# Reading a minibinder interface, swap by swap

Our target was a VRR-NUC domain-containing protein: MSQTRNTPAKGPSAATSRILGQSAAHLPAMTERNLQSAVIKLAKFHGYEVTYHTHDSRRSQPGFPDLVLASTRRGRLLFRELKTDKGRMTADQRQVLDVLAAVGADAGVWRPADLVSGRIQAELSGDF

We started from this 64-residue minibinder: NERRENIGYLARAARILRRIRRSRRRPSRRERREFRKYLKIALRYLKEVGPKQFMKDLEEVLAQ

Here is the predicted structure of the unmutated complex.
């Protein structure tokens, strides 16, 4: 049962909870890897594909985002760095996201709190 | 000079995206077609050259 309108906390949307099959108890304590798995599943549900996800350090860029998500139907291309709620952005990560933003790309950071608030689902639901 | 052409397309598409984002209006049919072209070019290029070269090329676009 959802809380009243004036309560301070909101859990993830019903759609997000249904897609992930997770209770709200897991979401605030997520590791970065658990966050990655959850957001990939959520993105695929919303019609995105994971188009890049590299582990090859010879071709990698320090600070390059963990995920590149694309939907041709929605006309969206997202670059997303994943962090735990307490994880710090490195200087390399900030620099890469700033360059991507400067050329007009949709670059950002996702944390477990963004699942709880429904922000990730809202971003994935967008079209042009 | 296929690499140079891809960088040029990235810059053009980025301008379209920024214009749409600033105005908060729906993009035209032409803008949607061009942005989808940007999406495909960017993804293909990123996969072809990898993140290191992709970011180097984007930085060169910004420096111009």
């Amino acid at each position: 049962m959802s809380q009243t309108r004036n309560t301070p906390a909101k859990g993830p949307s019903a759609a997000t909870s249904r897609i992930l099959g997770q209770s709200a108890a897991h979401l605030p304590a997520m590791t970065e890897r658990n966050l990655q798995s959850a957001v990939i599943k959520l993105a695929k549900f919303h019609g995105y594909e994971v188009t890049y996800h590299t582990h090859d350090s010879r071709r990698s860029q320090p600070g390059f985002p963990d995920l590149v998500l694309a939907s041709t139907r929605r006309g969206r291309l997202l670059f997303r760095e994943l962090k735990t709620d307490k994880g710090r952005m490195t200087a390399d990560q900030r620099q890469v996201l700033d360059v991507l933003a400067a050329v007009g790309a949709d670059a950002g950071v996702w944390r477990p709190a963004d699942l709880v608030s429904g922000r990730i689902q809202a971003e994935l639901s967008g079209d042009f | 000079n296929e690499r140079r052409e891809n960088i040029g397309y990235l810059a053009r598409a980025a301008r379209i995206l920024r214009r749409i984002r600033r105005s908060r209006r729906r993009p035209s049919r032409r803008e949607r077609r061009e942005f989808r072209k940007y999406l495909k070019i960017a993804l293909r290029y990123l996969k072809e050259v990898g993140p290191k070269q992709f970011m180097k090329d984007l930085e060169e676009v910004l420096a111009q």

Let's look at the site. The target offered a largely nonpolar surface, running from a helix bearing V96, V99, L100 and V103 across strands bearing Y52, L77 and F79. Its loops supplied R59, Q61 and F64 on one side, and T72 and F128 on the other. The binder's second and third helices lay across this surface.

Every structure and binding effect here was computed, and none was measured. In each round, a script made two swaps in the template, meaning the best design so far, and they were carried forward only if the variant ranked higher.

## Round 1: G50W and P51M

G50W with P51M probably impaired binding severely. In the template, G50 sat in the loop before helix 3, and P51 opened that helix against the target's S60 and F64. The variant could not be placed reliably. Glycine and proline may have shaped this turn in a way that larger residues could not.

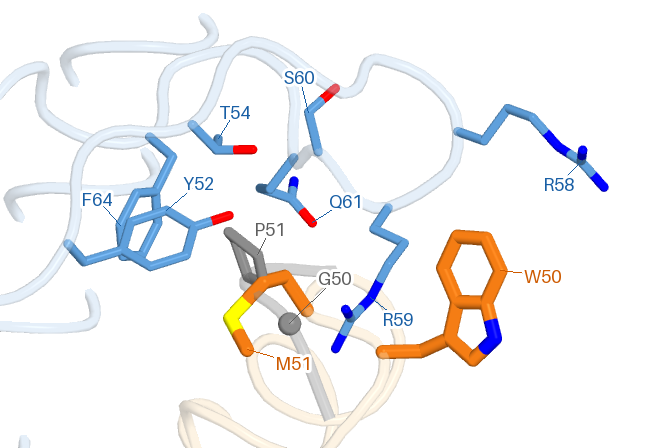
G50W and P51M are overlaid on the template's pose near target R59, S60 and F64, with old side chains gray, new ones orange and target residues blue. The close-ups each come from a single predicted structure, whose polar contacts are dashed; only those that persist from model to model count as bonds in the text.

## Round 2: L43V and L62F

For L43V with L62F, the predicted verdict was much worse binding. The binder's L43, in helix 2, had touched target T51, while its L62, in helix 3, had met target V99, A102 and V103. No dependable pose emerged, so we can only suspect that valine reached too little or phenylalanine crowded its neighbors.

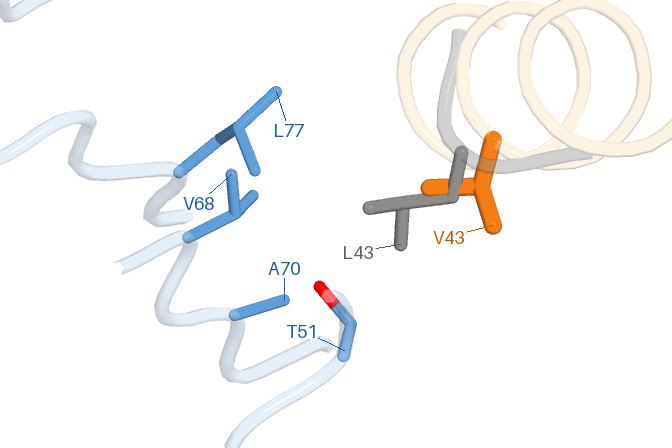
L43V is overlaid on the template's pose beside target T51, V68, A70 and L77.

## Round 3: P27A and K52E

With P27A and K52E included, the binder was expected to underperform the template. Its loop position 27 touched target F128 either way. In helix 3, K52 had made a backbone-to-backbone hydrogen bond with target R59, whereas E52 only grazed that residue. Glutamate has the same backbone, so a local shift may have broken the bond, outweighing new contacts along helix 2.

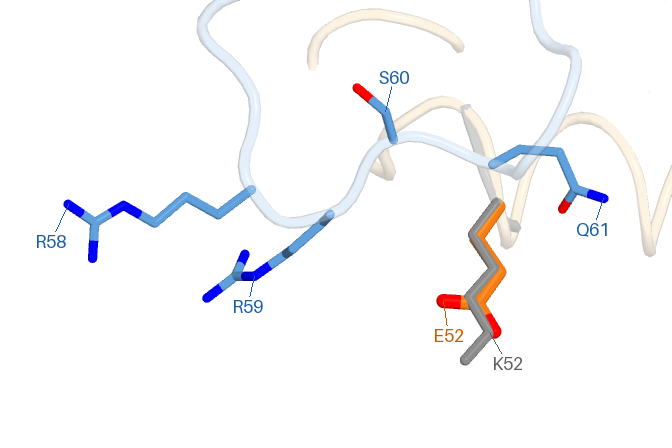
K52E is shown beside target R58, R59, S60 and Q61.

## Round 4: L10F and A14V

L10F with A14V deserved a look, because the pair greatly improved predicted binding. Both sat in helix 1. L10 had lacked a steady partner, but F10 reached the target's L77 and F79. A14 had only brushed target V103 and G104, while V14 settled against G104. Larger nonpolar side chains plausibly drew this helix into the interface, though we cannot divide the credit. This variant became the template.

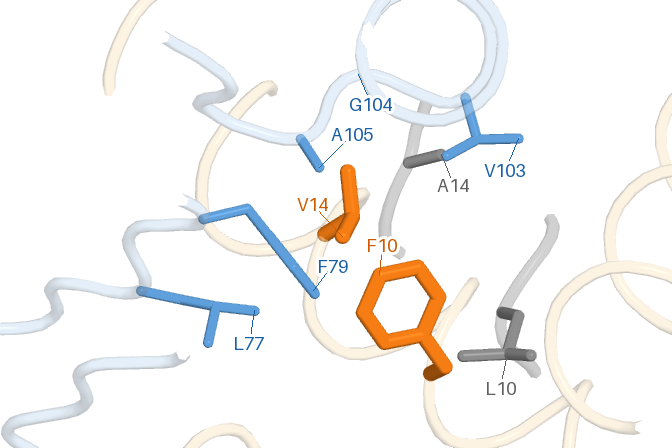
L10F and A14V appear with target L77, F79, V103 and G104.

## Round 5: F35Q and L62V

F35Q with L62V sent predicted affinity sharply down. In helix 2, F35 had rested against target G75 and F128, but glutamine only skimmed T72 and G75. The binder's L17, P27 and R32 lost F128 too. Meanwhile, V62 kept target A102 but let go of V99 and V103. Nonpolar packing seems to have suffered in both places.

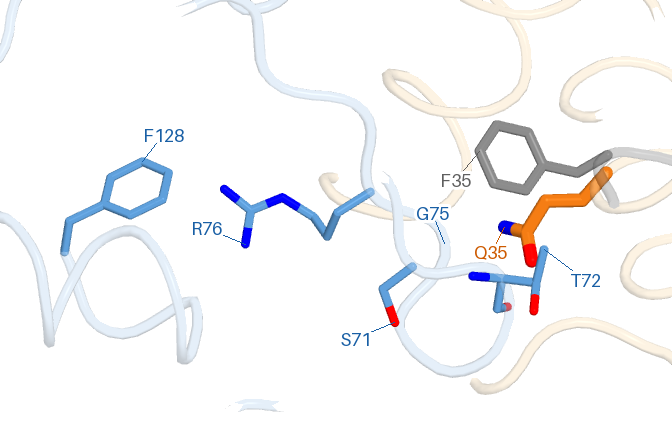
F35Q is shown with target T72, G75 and F128.

## Round 6: L46V and K47I

L46V with K47I probably weakened binding a great deal. Late in helix 2, L46 had nestled against the target's aromatic Y52 and F64, and the shorter valine hardly reached Y52. Where K47 had made only glancing contact, I47 met target Y52 and hydrogen-bonded through its backbone to R59. Those gains apparently fell short, and binder F10 also lost target L77.

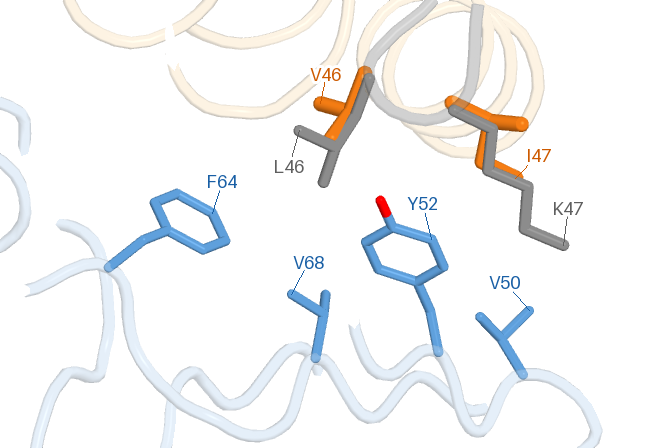
L46V and K47I appear with target V50, Y52, F64 and V68.

## Round 7: G50A and L58M

The computed verdict on G50A with L58M was far weaker binding. In helix 3, M58 engaged target V99 and V103 more fully than leucine had, while position 50 still scarcely met the target. But the pose shifted: binder E48 lost its backbone hydrogen bond to target R59, and binder P51 left target F64. Perhaps the turn needed glycine, or perhaps methionine displaced the helix.

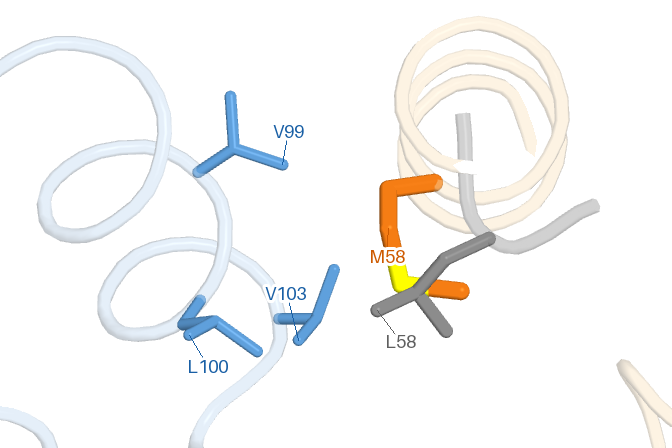
L58M is shown beside target V99, L100 and V103.

## Round 8: K47L and M55K

Carrying K47L and M55K, the binder was predicted to fall far behind the template. K47 had been peripheral, but M55, in helix 3, had sat among the target's Q61, F64, V96, V99 and L100. The variant had no trustworthy pose. Burying a charge in that mostly greasy pocket is a likely explanation.

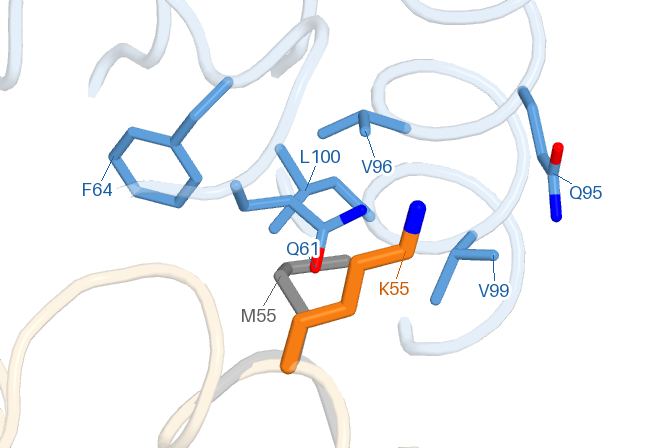
M55K is overlaid on the template's pose among target F64, V96, V99 and L100.

## Round 9: L43F and E59L

L43F with E59L merited attention for lowering predicted binding. L43 had lightly touched target V68, A70 and L77, whereas F43 pressed against E49, T51, V68 and A70. Binder position 59, in helix 3, met target V99 before and after. The added contacts do not explain the decline.

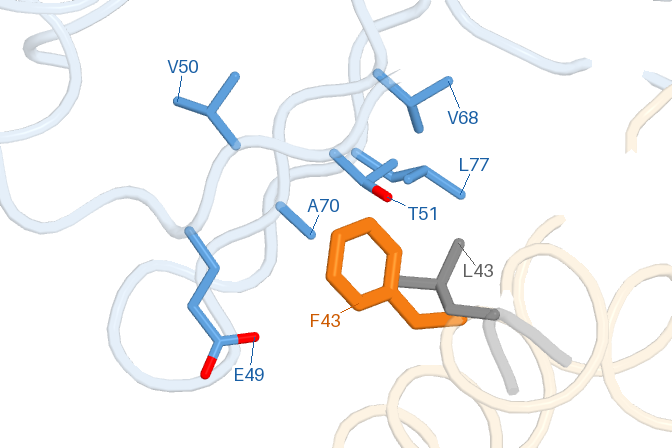
L43F appears with target E49, T51, V68 and A70.

## Round 10: L39G and E59N

L39G with E59N pushed modelled affinity steeply down. In helix 2, L39 had leaned on target L77, and glycine held no steady contact. The binder's N59 also drew back from target V99. Besides removing packing, glycine may have loosened the helix itself.

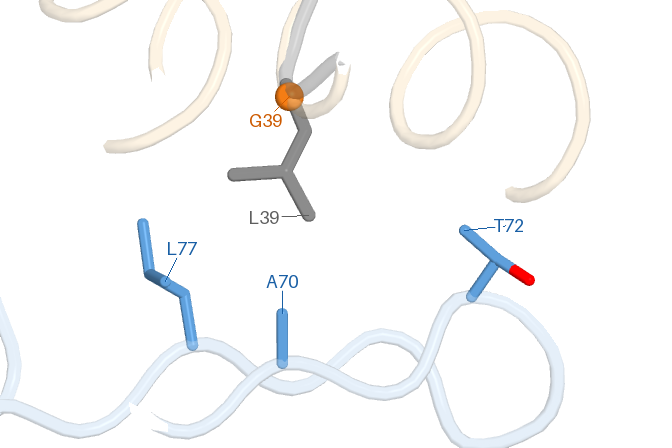
L39G is shown beside target A70, T72 and L77.

## Round 11: R32Y and M55H

R32Y with M55H probably cost much of the binding. The binder's R32, in helix 2, had lain against target F128, and its M55 had filled the pocket by target F64. The new pose was too uncertain to read, but a rigid, polar histidine may be a poor substitute for flexible methionine.

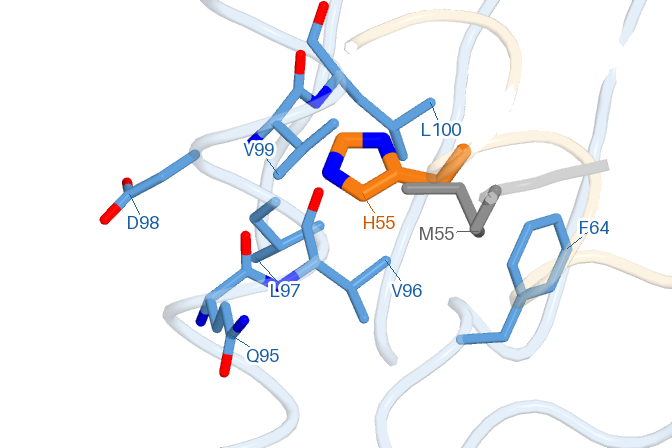
M55H is overlaid on the template's pose near target F64, V96, V99 and L100.

## Round 12: L17G and E59R

For L17G with E59R, the predicted verdict was roughly steady binding. In helix 1, glycine gave up most of L17's contact with target G75 and F128. The new arginine kept target V99 and added a hydrogen bond to Q61. Binder P27 and R32 traded target F128 for R74 and R73, respectively. Gains and losses may have cancelled, and the template stayed.

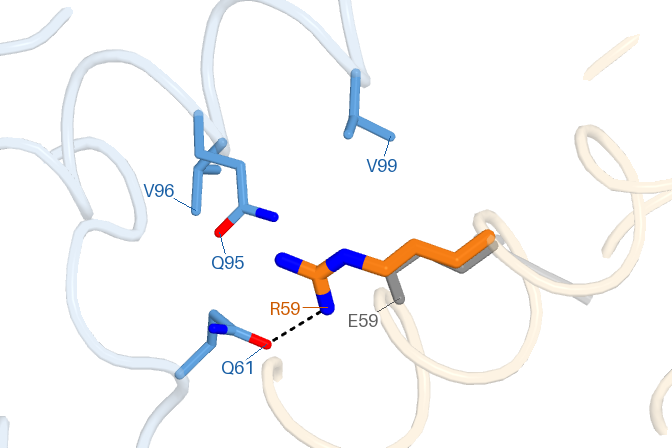
E59R appears with target Q61, Q95, V96 and V99.

## Round 13: A11L and V14I

With A11L and V14I in helix 1, the binder was expected to track the template closely. Unlike alanine, L11 reached target V103, and I14 added target A105 to the existing G104 contact. However, binder F10 lost target L77, and binder L17 and P27 lost target F128. The extra bulk seemingly just redistributed the packing, and neither swap was kept.

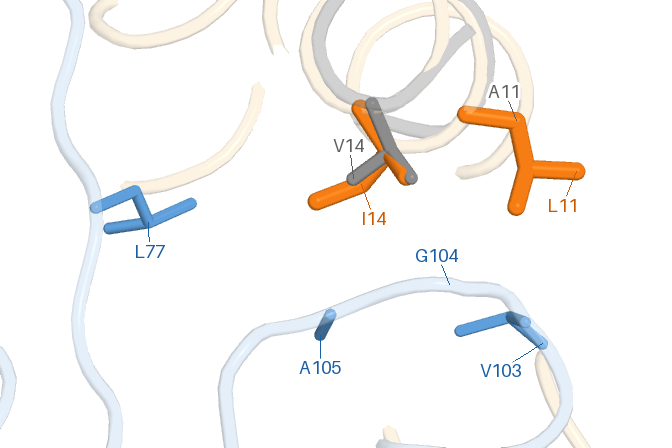
A11L and V14I are shown with target L77, V103, G104 and A105.

## Round 14: R36G and L43Q

R36G with L43Q was worth a look, because it left predicted binding about the same. In helix 2, glycine largely surrendered R36's contact with target T72. In place of leucine's light touch, Q43 hydrogen-bonded to target E49 and T51. These polar partners may have offset the loss, and the template was unchanged.

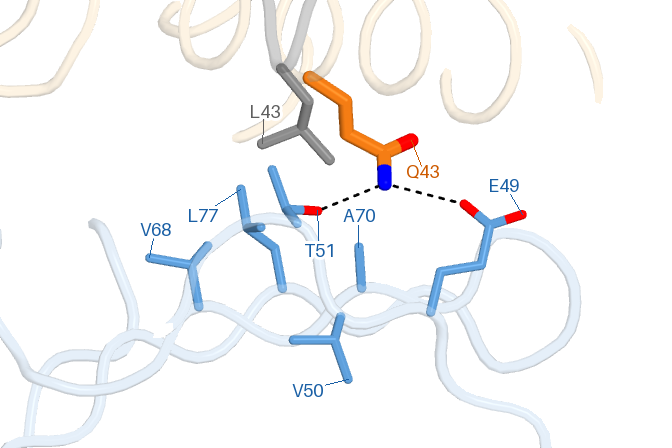
L43Q appears beside target E49, T51 and A70.

## Round 15: R32W and M55W

R32W with M55W brought computed affinity far down. No reliable pose showed what replaced the binder's contacts with target F128 or the pocket around F64. Tryptophan is hydrophobic, so if position 55 was responsible, size and shape presumably mattered as well as polarity.

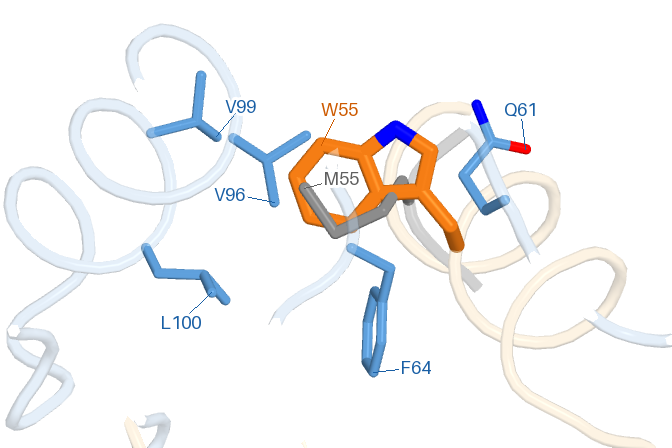
M55W is shown with target Q61, F64, V96, V99 and L100.

## Round 16: R32N and L46A

R32N with L46A probably damaged binding badly. Both swaps shortened binder side chains, one that had reached target F128 and one that had spanned target Y52 and F64. The variant found no convincing placement. As in round 6, trimming L46 was a plausible cause, though never tested alone.

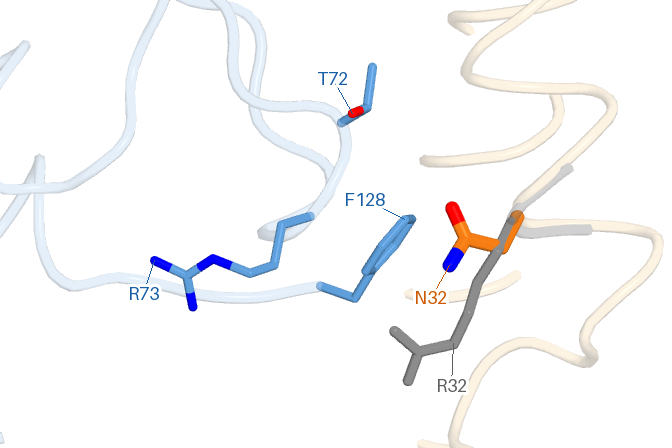
R32N is overlaid on the template's pose near target T72, R73 and F128.

## Round 17: A11L and E59L

The predicted verdict on A11L with E59L was improved binding. L11 again gained target V103, and L59 kept glutamate's contact with target V99, where a nonpolar side chain may fit better. Binder F10, M55 and L62 each lost some packing, so contacts tell only part of the story. Each swap had appeared with another partner without a gain, and neither can claim this one alone. Both were kept.

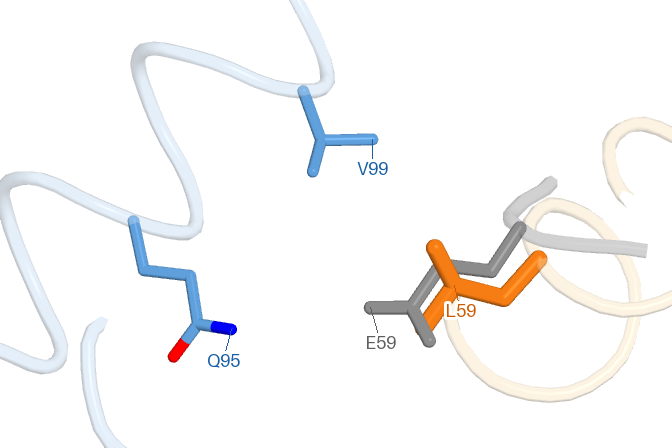
E59L is shown beside target Q95 and V99.

## What this target wants

The best design carried L10F, A11L, A14V and E59L, and ranked far above the start with a confidently predicted interface: NERRENIGYFLRAVRILRRIRRSRRRPSRRERREFRKYLKIALRYLKEVGPKQFMKDLLEVLAQ

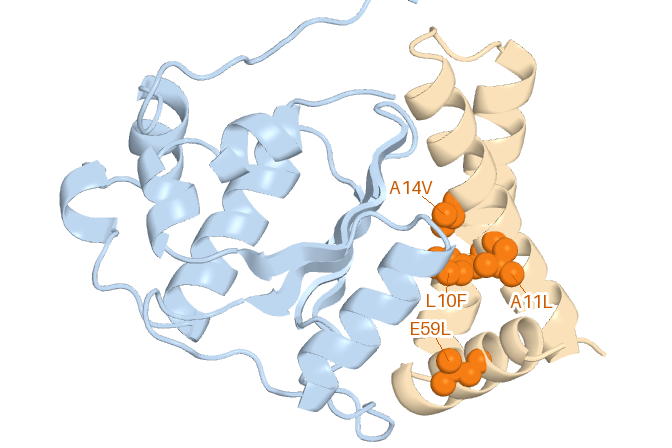
The final complex shows the target in pale blue and the binder in pale orange, with the side chains changed by L10F, A11L, A14V and E59L as orange spheres.

So what should we take away? The predictions favored nonpolar contact from all three binder helices. In helix 1, that meant aromatic F10 against target F79, with aliphatic L11 and V14 along target V103 to A105. In helix 2, it meant aromatic F35 by target G75 and F128, and leucines at 39 and 46 reaching target L77 and the Y52–F64 pair. In helix 3, it meant flexible M55 between target F64, V96 and V99, with leucines at 59 and 62 on target V99 and V103.

They also favored preserving the binder's G50–P51 turn and the nearby backbone hydrogen bonds to target R59. Polar side chains at binder positions 43 and 59 were tolerated when they found hydrogen-bond partners.

Because swaps came in pairs, the cautions remain inferences. The predictions argued against shortening the binder's L39 or L46, making F35 polar, resizing L62, or putting a charge or a ring in place of M55.